Designing a minibinder against Candida NAS2

The target is NAS2 from Candida: MSTSNSTSESNDSGFQGLMKSLNLDPNQYKVYDKSEFPHKTFQELSQIKTNIESQLKNLFDLLKYQHNVDMDSPLVTKDGFPRSDIDVVSIRLIRTHIIRLKNDYKNLLEVLESKMEEEFARLKKEAEK

The starting minibinder is: QIKKFEKLYEMAAELLPQIFSQGSNGQQVILLLQIVEILADKAEILIEELEDDEEEEEEELEEAVVLKKKLENLLENSKKEFEKKKKQ

A model of the two together, with the target as the first chain:
Amino acid sequence: MSTSNSTSESNDSGFQGLMKSLNLDPNQYKVYDKSEFPHKTFQELSQIKTNIESQLKNLFDLLKYQHNVDMDSPLVTKDGFPRSDIDVVSIRLIRTHIIRLKNDYKNLLEVLESKMEEEFARLKKEAEK
Amino acid sequence: QIKKFEKLYEMAAELLPQIFSQGSNGQQVILLLQIVEILADKAEILIEELEDDEEEEEEELEEAVVLKKKLENLLENSKKEFEKKKKQ
Repeated sequence: MSTSNSTSESNDSGFQGLMKSLNLDPNQYKVYDKSEFPHKTFQELSQIKTNIESQLKNLFDLLKYQHNVDMDSPLVTKDGFPRSDIDVVSIRLIRTHIIRLKNDYKNLLEVLESKMEEEFARLKKEAEK
Repeated sequence: QIKKFEKLYEMAAELLPQIFSQGSNGQQVILLLQIVEILADKAEILIEELEDDEEEEEEELEEAVVLKKKLENLLENSKKEFEKKKKQ
């Protein structure tokens, strides 16, 4: 049983193992390095946006339909013990990955906004011709 | 913050009819629709942050909600118009 005191690296490793145990491709459920975003084109970033949205939907569906919880459902009893009717370890791994992806999404949209102003200016000039 | 988004909304709302009237191959329309969708998603994030901030002014939250609705309406109406023209 994995400990709940895991570091960021330990959480990534556990999540990858969970995806493999569910016969899901772990490479389709990755996190992103925000330092790479400024070097990508608007269309490449838009594709990453679509990929993150798809991952988030699939992970939320996994919580809801396979584990019968959401992000706010309590995972411990009133006495502080882990609930025995749910897979607490898997749920925490999924929730942690969702949180990381939401942060990646926010960072991505900031970079997309800065690049869209250049695209907007170009489109406006072409329309005025 | 909200004024920046509102200005970008106004630019998109002005530009979309101009691009549609040119009868182009649709690449410019697709790009502009992507931009509008991104702006709508950023407005949603702003709304969530304002709702969590105890010191946020109710006026700013209301403006962000209105702006998000304007962006979503622009996106939906323009997607319908684009699909209609593709069939013709």

All structures and binding effects here are computed, and would take experiments to confirm.

Problem: What does L39E do in the binder's second helix?

Solution: The mutant is a poorer predicted binder. Leu39 rests against the target's Met116, while glutamate gives up that contact and sits near the target's Glu113. Trading a hydrophobic contact for neighbouring negative charges is the likely cost. The starting design remains the current lead.

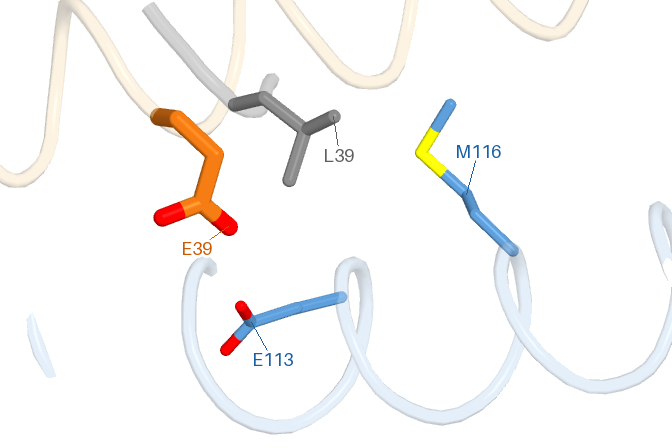
L39E with target Glu113 and Met116; in close-ups the old side chain is gray, the new one orange and the target's residues blue. These views use one predicted model apiece and draw its polar contacts as dashes; the discussion ignores those that don't recur across predictions.

Problem: How does the double change L15V/E49D fare?

Solution: It comes out behind in the prediction. In the first helix, Leu15 reaches the target's Phe120, Leu123 and Lys124, but the shorter valine misses Phe120. Asp49 preserves the salt bridge that Glu49 makes to target Lys106. The lost aromatic contact may matter, though neither change is tested alone.

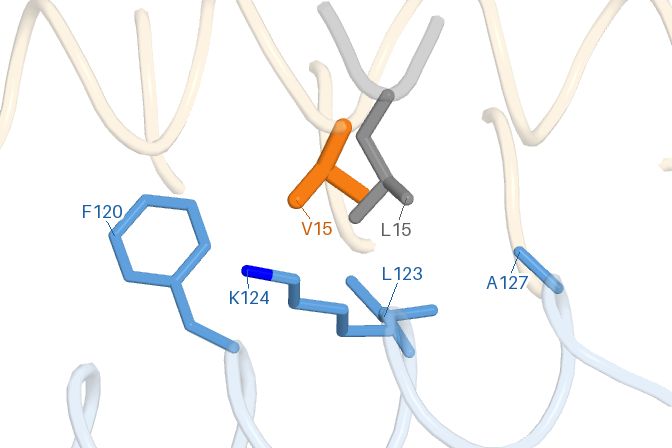
L15V with target Phe120, Leu123, Lys124 and Ala127.

Problem: What about an uncharged polar side chain, L39Q?

Solution: This is predicted to impair binding. Glutamine forms a hydrogen bond with target Glu113 but loses leucine's contact with Met116. Since glutamate and glutamine both fall short, charge repulsion cannot be the whole story, and the position seems to prefer a hydrophobic residue.

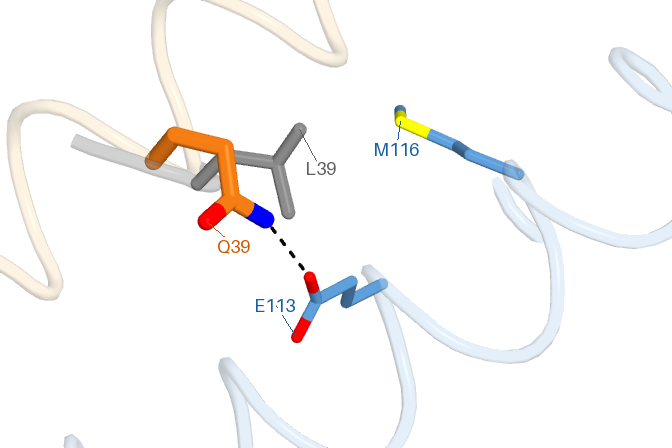
L39Q with target Glu113 and Met116.

Problem: What happens with L32K/E49W, both in the second helix?

Solution: The mutant is inferior by the score. Leu32 lies against the target's Phe120 and Leu123, a greasy surface ill suited to a charged lysine. Neither Lys32 nor Trp49 keeps a lasting contact with the target, so both that packing and the salt bridge to target Lys106 disappear.

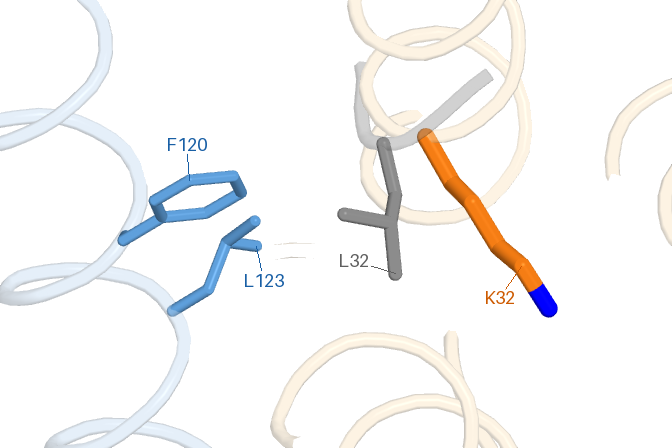
L32K with target Phe120 and Leu123.

Problem: How do two tyrosines, I35Y/E49Y, compare with the current lead?

Solution: They make a poorer predicted binder. Tyr35 keeps isoleucine's contacts with target Phe42, Met116 and Phe120, adds Leu123 and hydrogen-bonds to Glu119. Meanwhile Tyr49 loses the bridge to target Lys106, and the binder's Leu31 and Gln34 each give up a contact. The larger ring at 35 may disturb its neighbours.

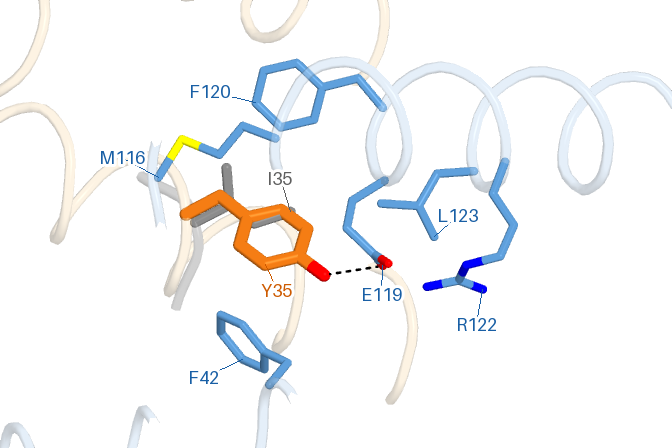
I35Y with target Phe42, Met116, Glu119, Phe120 and Leu123.

Problem: What is the effect of E49Q by itself?

Solution: Predicted binding is about the same, and the current lead stays. Glutamine only grazes target Lys106, where glutamate forms a salt bridge. That bridge appears dispensable, which points suspicion at the changes to 15, 32 and 35 in the earlier pairs, without clearing the other substitutions at 49.

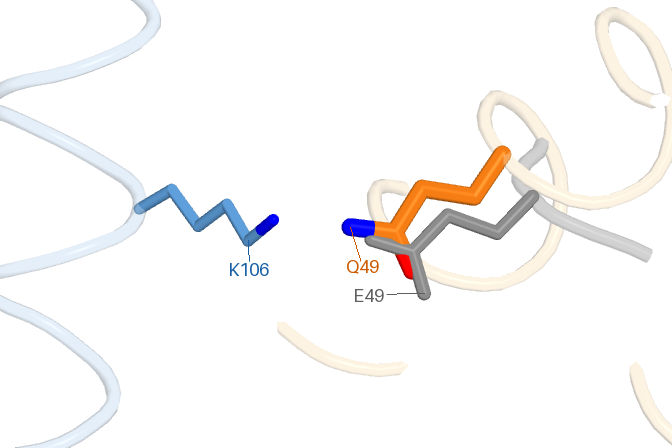
E49Q with target Lys106.

Problem: What does M11R do in the first helix?

Solution: It is predicted to improve binding, and the mutant becomes the current lead. Arginine retains methionine's contact with target Phe120 and adds a salt bridge to Glu117. Its long hydrocarbon stem and positive tip plausibly suit a spot where an aromatic ring adjoins an acid.

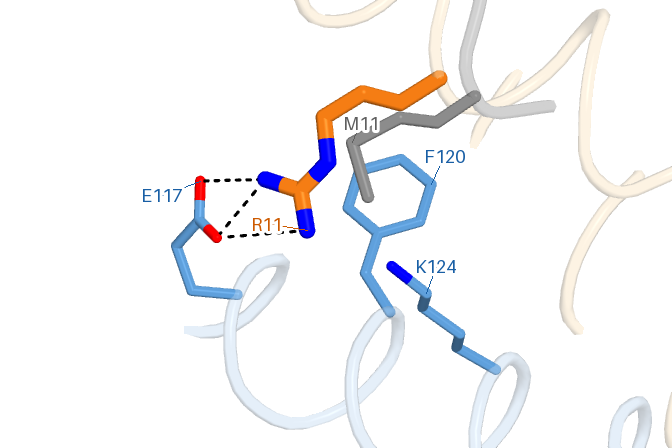
M11R with target Glu117, Phe120 and Lys124.

Problem: With Arg11 carried forward, how does Q22F/Q34F perform?

Solution: It falls behind in the prediction. Gln22 touches target Ala127 and hydrogen-bonds to its backbone, while Gln34 hydrogen-bonds to target Gln43. Phenylalanine can make neither bond, and the rings offer little in return: Phe22 finds no stable partner and Phe34 merely brushes target Ser46.

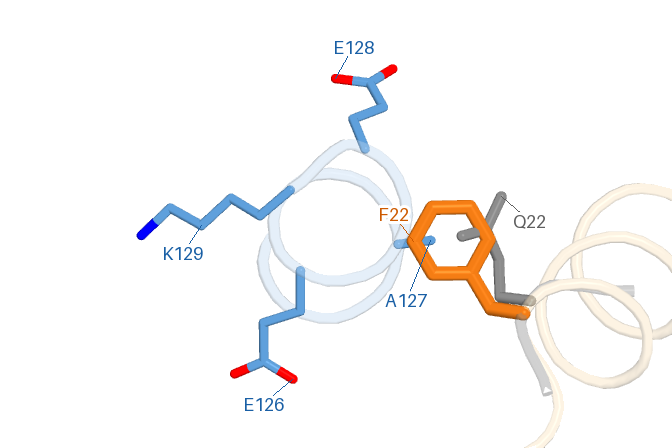
Q22F with target Glu126, Ala127, Glu128 and Lys129.

Problem: What follows from trimming one carbon with I38V?

Solution: The prediction is essentially level, so Ile38 stays. In the middle of the second helix, valine still meets target Lys49, Leu112 and Met116, losing only Phe42. A slightly smaller branched residue seems to fill this site adequately.

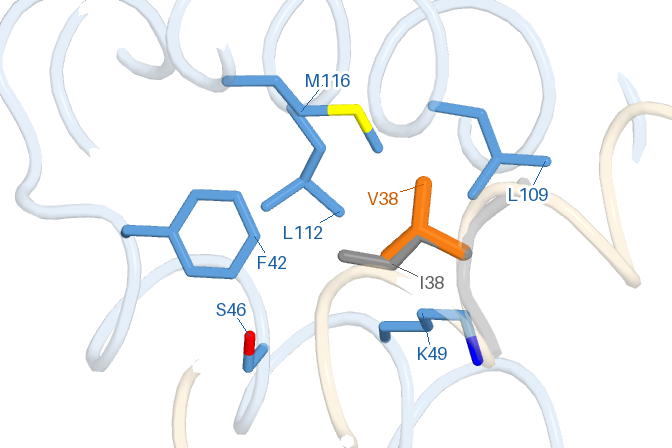
I38V with target Phe42, Lys49, Leu112 and Met116.

Problem: Where does R11I/E48F land?

Solution: It is inferior by the score. Ile11 still leans on target Phe120 but cannot pair with Glu117, and binder position 48 has no persistent target contact before or after. The missing salt bridge is a reasonable explanation, although Phe48 could contribute.

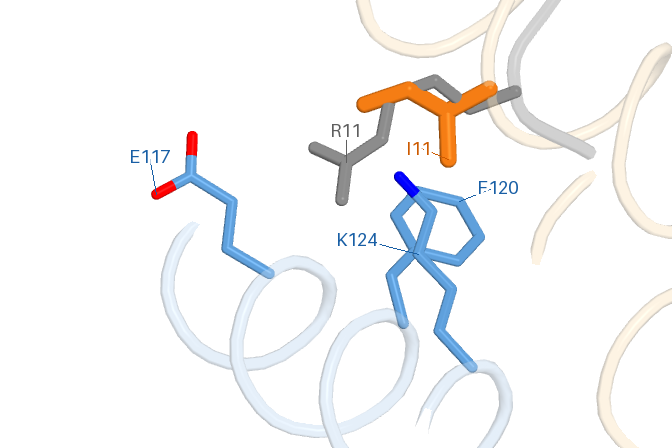
R11I with target Glu117, Phe120 and Lys124.

Problem: How does the single change L32T fare?

Solution: The mutant is a poorer predicted binder. In the current lead Leu32 sits against target Leu123, which the shorter, more polar threonine hardly reaches. Together with the lysine mutant, this suggests that 32 needs a sizeable hydrophobic side chain.

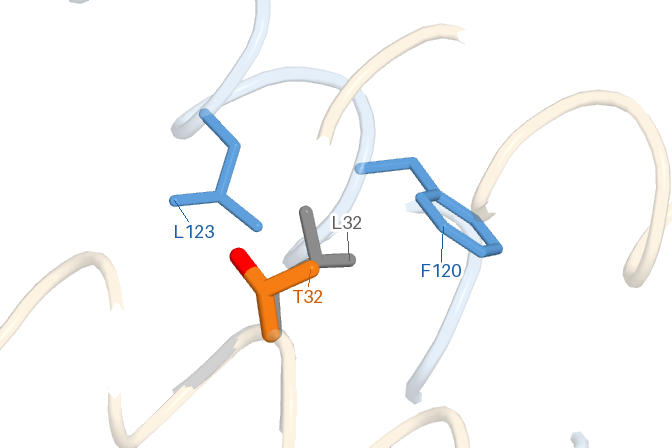
L32T with target Phe120 and Leu123.

Problem: What does Q28L/I38Y do to the second helix's fit?

Solution: It comes out far behind in the prediction, with no reliable placement of the binder on the target. In the current lead, Gln28 touches target Leu123 and hydrogen-bonds to Glu126, and Ile38 nestles among target Phe42, Lys49, Leu112 and Met116. Tyrosine may be too bulky for a site that accepts valine, but leucine also cannot make Gln28's bond, so the cause is unresolved.

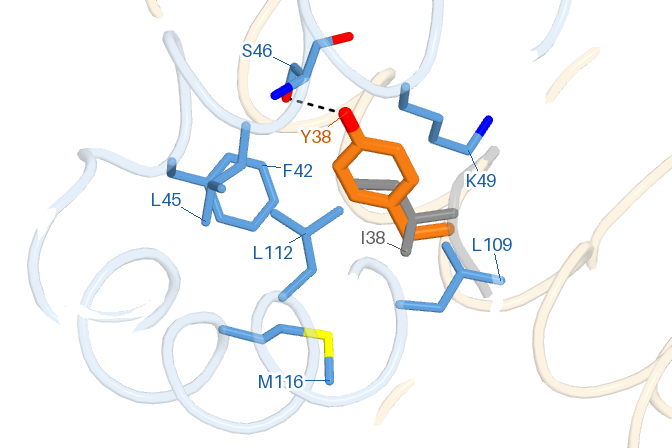
I38Y with target Phe42, Lys49, Leu112 and Met116.

Problem: What comes of K4D/R11Q in the first helix?

Solution: Predicted binding hardly moves, and the current lead is kept. Asp4 loses lysine's salt bridge to target Glu113. Gln11 holds on to target Phe120 and replaces the bridge to Glu117 with a hydrogen bond. A polar link to Glu117 may therefore be enough, even without a positive charge.

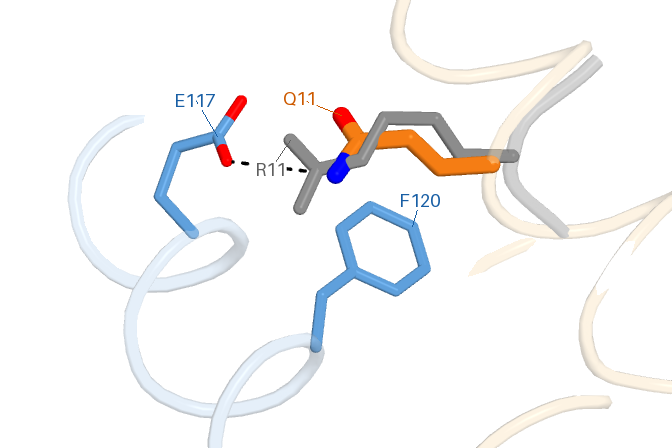
R11Q with target Glu117 and Phe120.

Problem: How does L8F/L31T, one change in each of the first two helices, compare?

Solution: The mutant is superior by the score and takes over as the current lead. Leu8 touches target Glu113 and Phe120, whereas Phe8 spreads across Met116, Glu117 and Phe120. Thr31 keeps leucine's contacts with target Phe42 and Leu123, drops Glu119 and gains a hydrogen bond to Gln43. Broader aromatic packing and the new bond could each help, and their shares cannot be separated.

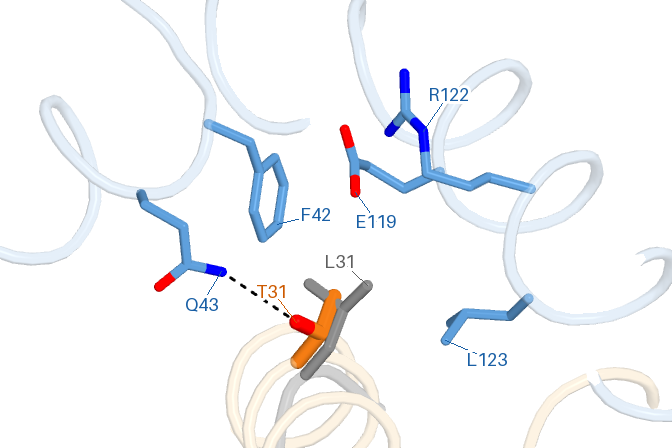
L31T with target Phe42, Gln43, Glu119 and Leu123.

Problem: With Phe8, Arg11 and Thr31 in place, what does Q34L/E37D do?

Solution: It is predicted to impair binding. Leu34 swaps the hydrogen bond to target Gln43 for contact with Ser46. Asp37 gains a salt bridge to target Lys49 but, like Glu37, stays near the negative Glu53. Both mutants with a hydrophobic residue at 34 lose ground, hinting that glutamine's bond is useful, though each carries a second change.

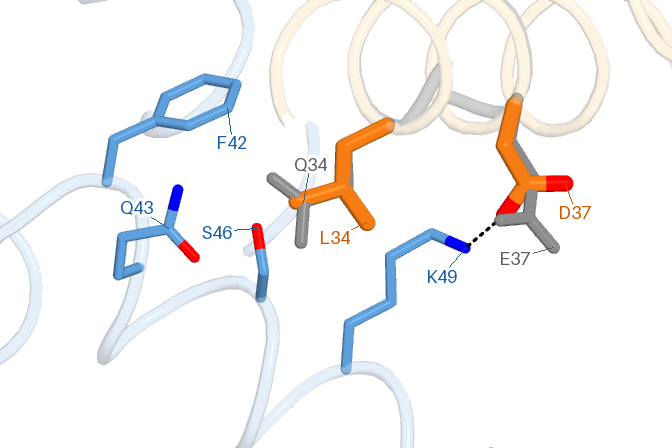
Q34L/E37D with target Phe42, Gln43, Ser46 and Lys49.

Problem: What happens when D41W/K42V replaces two adjacent charges?

Solution: The result is a much poorer predicted binder. The binder's Asp41 forms a salt bridge with target Lys49 and a hydrogen bond with Tyr105, and the binder's Lys42 bridges to target Glu110 and Glu113. Trp41 lies against target Lys49, Glu53 and Tyr105, and Val42 retains only Leu109. Packing apparently cannot replace this polar network, even with Asp41's repulsion from Glu53 gone.

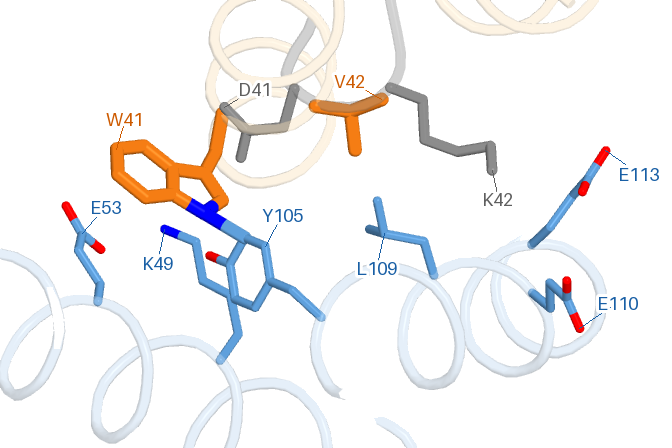
D41W/K42V with target Lys49, Glu53, Tyr105, Leu109, Glu110 and Glu113.

Problem: How does F8Y/R11E perform in the first helix?

Solution: It trails the current lead in the prediction. Tyr8 keeps phenylalanine's contacts and adds a hydrogen bond to target Glu117. Glu11 stays on target Phe120 but pairs with Lys124 instead of Glu117. Position 11 may do best with Glu117 as its partner, though the tyrosine's effect is not isolated.

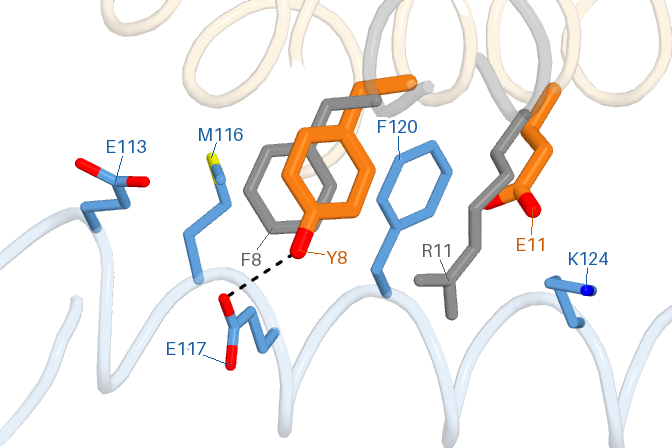
F8Y/R11E with target Met116, Glu117, Phe120 and Lys124.

Problem: What is the effect of E76P in the third helix?

Solution: The mutant is inferior by the score. Neither residue has a regular contact with the target, so contacts do not explain the result. Proline lacks the backbone hydrogen that a helix relies on and may unsettle the binder's fold.

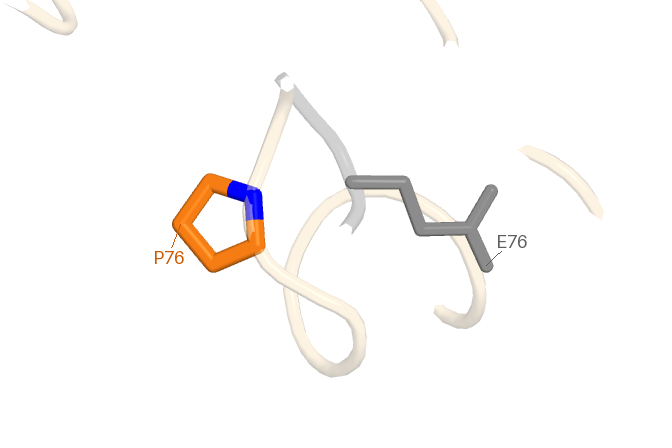
E76P, with no target residue close enough to be drawn.

Problem: How does F5A/L15M compare?

Solution: It is about even in the prediction, and the current lead stands. Ala5, like Phe5, only skims target Glu113. Leu15 now contacts target Leu123 and Lys124, while methionine contacts Phe120 and Leu123. A long hydrophobic side chain at 15 seems able to serve in either arrangement.

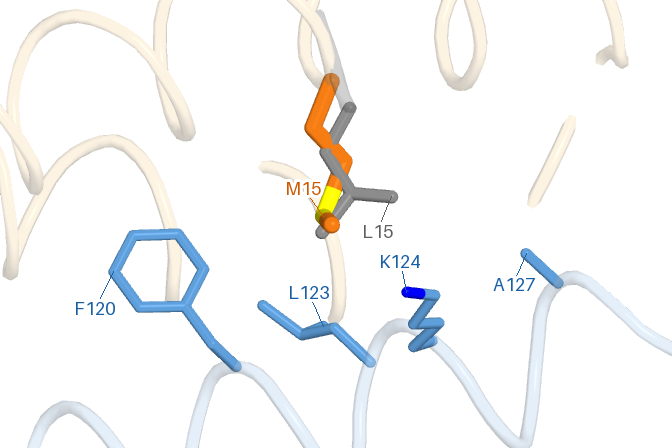
L15M with target Phe120, Leu123, Lys124 and Ala127.

The best design overall carries L8F/M11R/L31T. It is a far better predicted binder than the start, with a confidently modelled interface.

Its sequence is: QIKKFEKFYERAAELLPQIFSQGSNGQQVITLLQIVEILADKAEILIEELEDDEEEEEEELEEAVVLKKKLENLLENSKKEFEKKKKQ

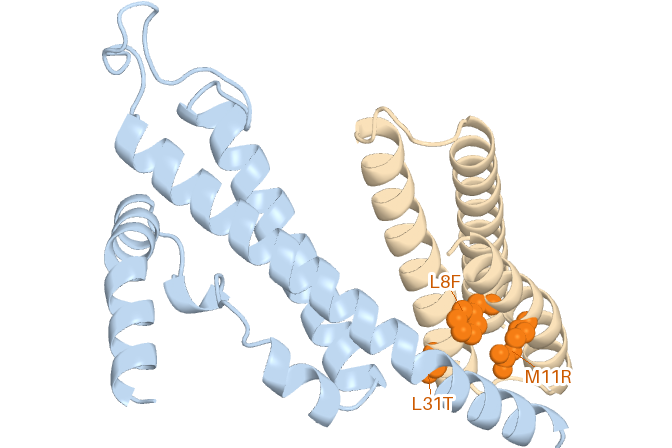
The final complex, with the target pale blue, the binder pale orange and side chains that differ from the start as orange spheres.

The predictions favor a binder whose first two helices cover the target's Phe42, Met116, Phe120 and Leu123 with well-fitted hydrophobic side chains: leucine at 32 and 39, isoleucine at 35, isoleucine or valine at 38, and leucine or methionine at 15. Phe8 and Thr31 are favored as a pair.

Around that patch, they favor matched polar partners. Binder position 11 wants a long side chain that touches target Phe120 and bonds to Glu117. The binder's Asp41 and Lys42 together answer target Lys49, Tyr105, Glu110 and Glu113, and its glutamines at 22 and 34 appear worth keeping. The salt bridges from binder positions 4 and 49 seem less important.

The modelled results argue against polar residues at 32 or 39, hydrophobic replacements for the 41/42 pair and proline in the third helix. Tyrosine at 35 or 38 also looks risky, although each is seen only alongside another change.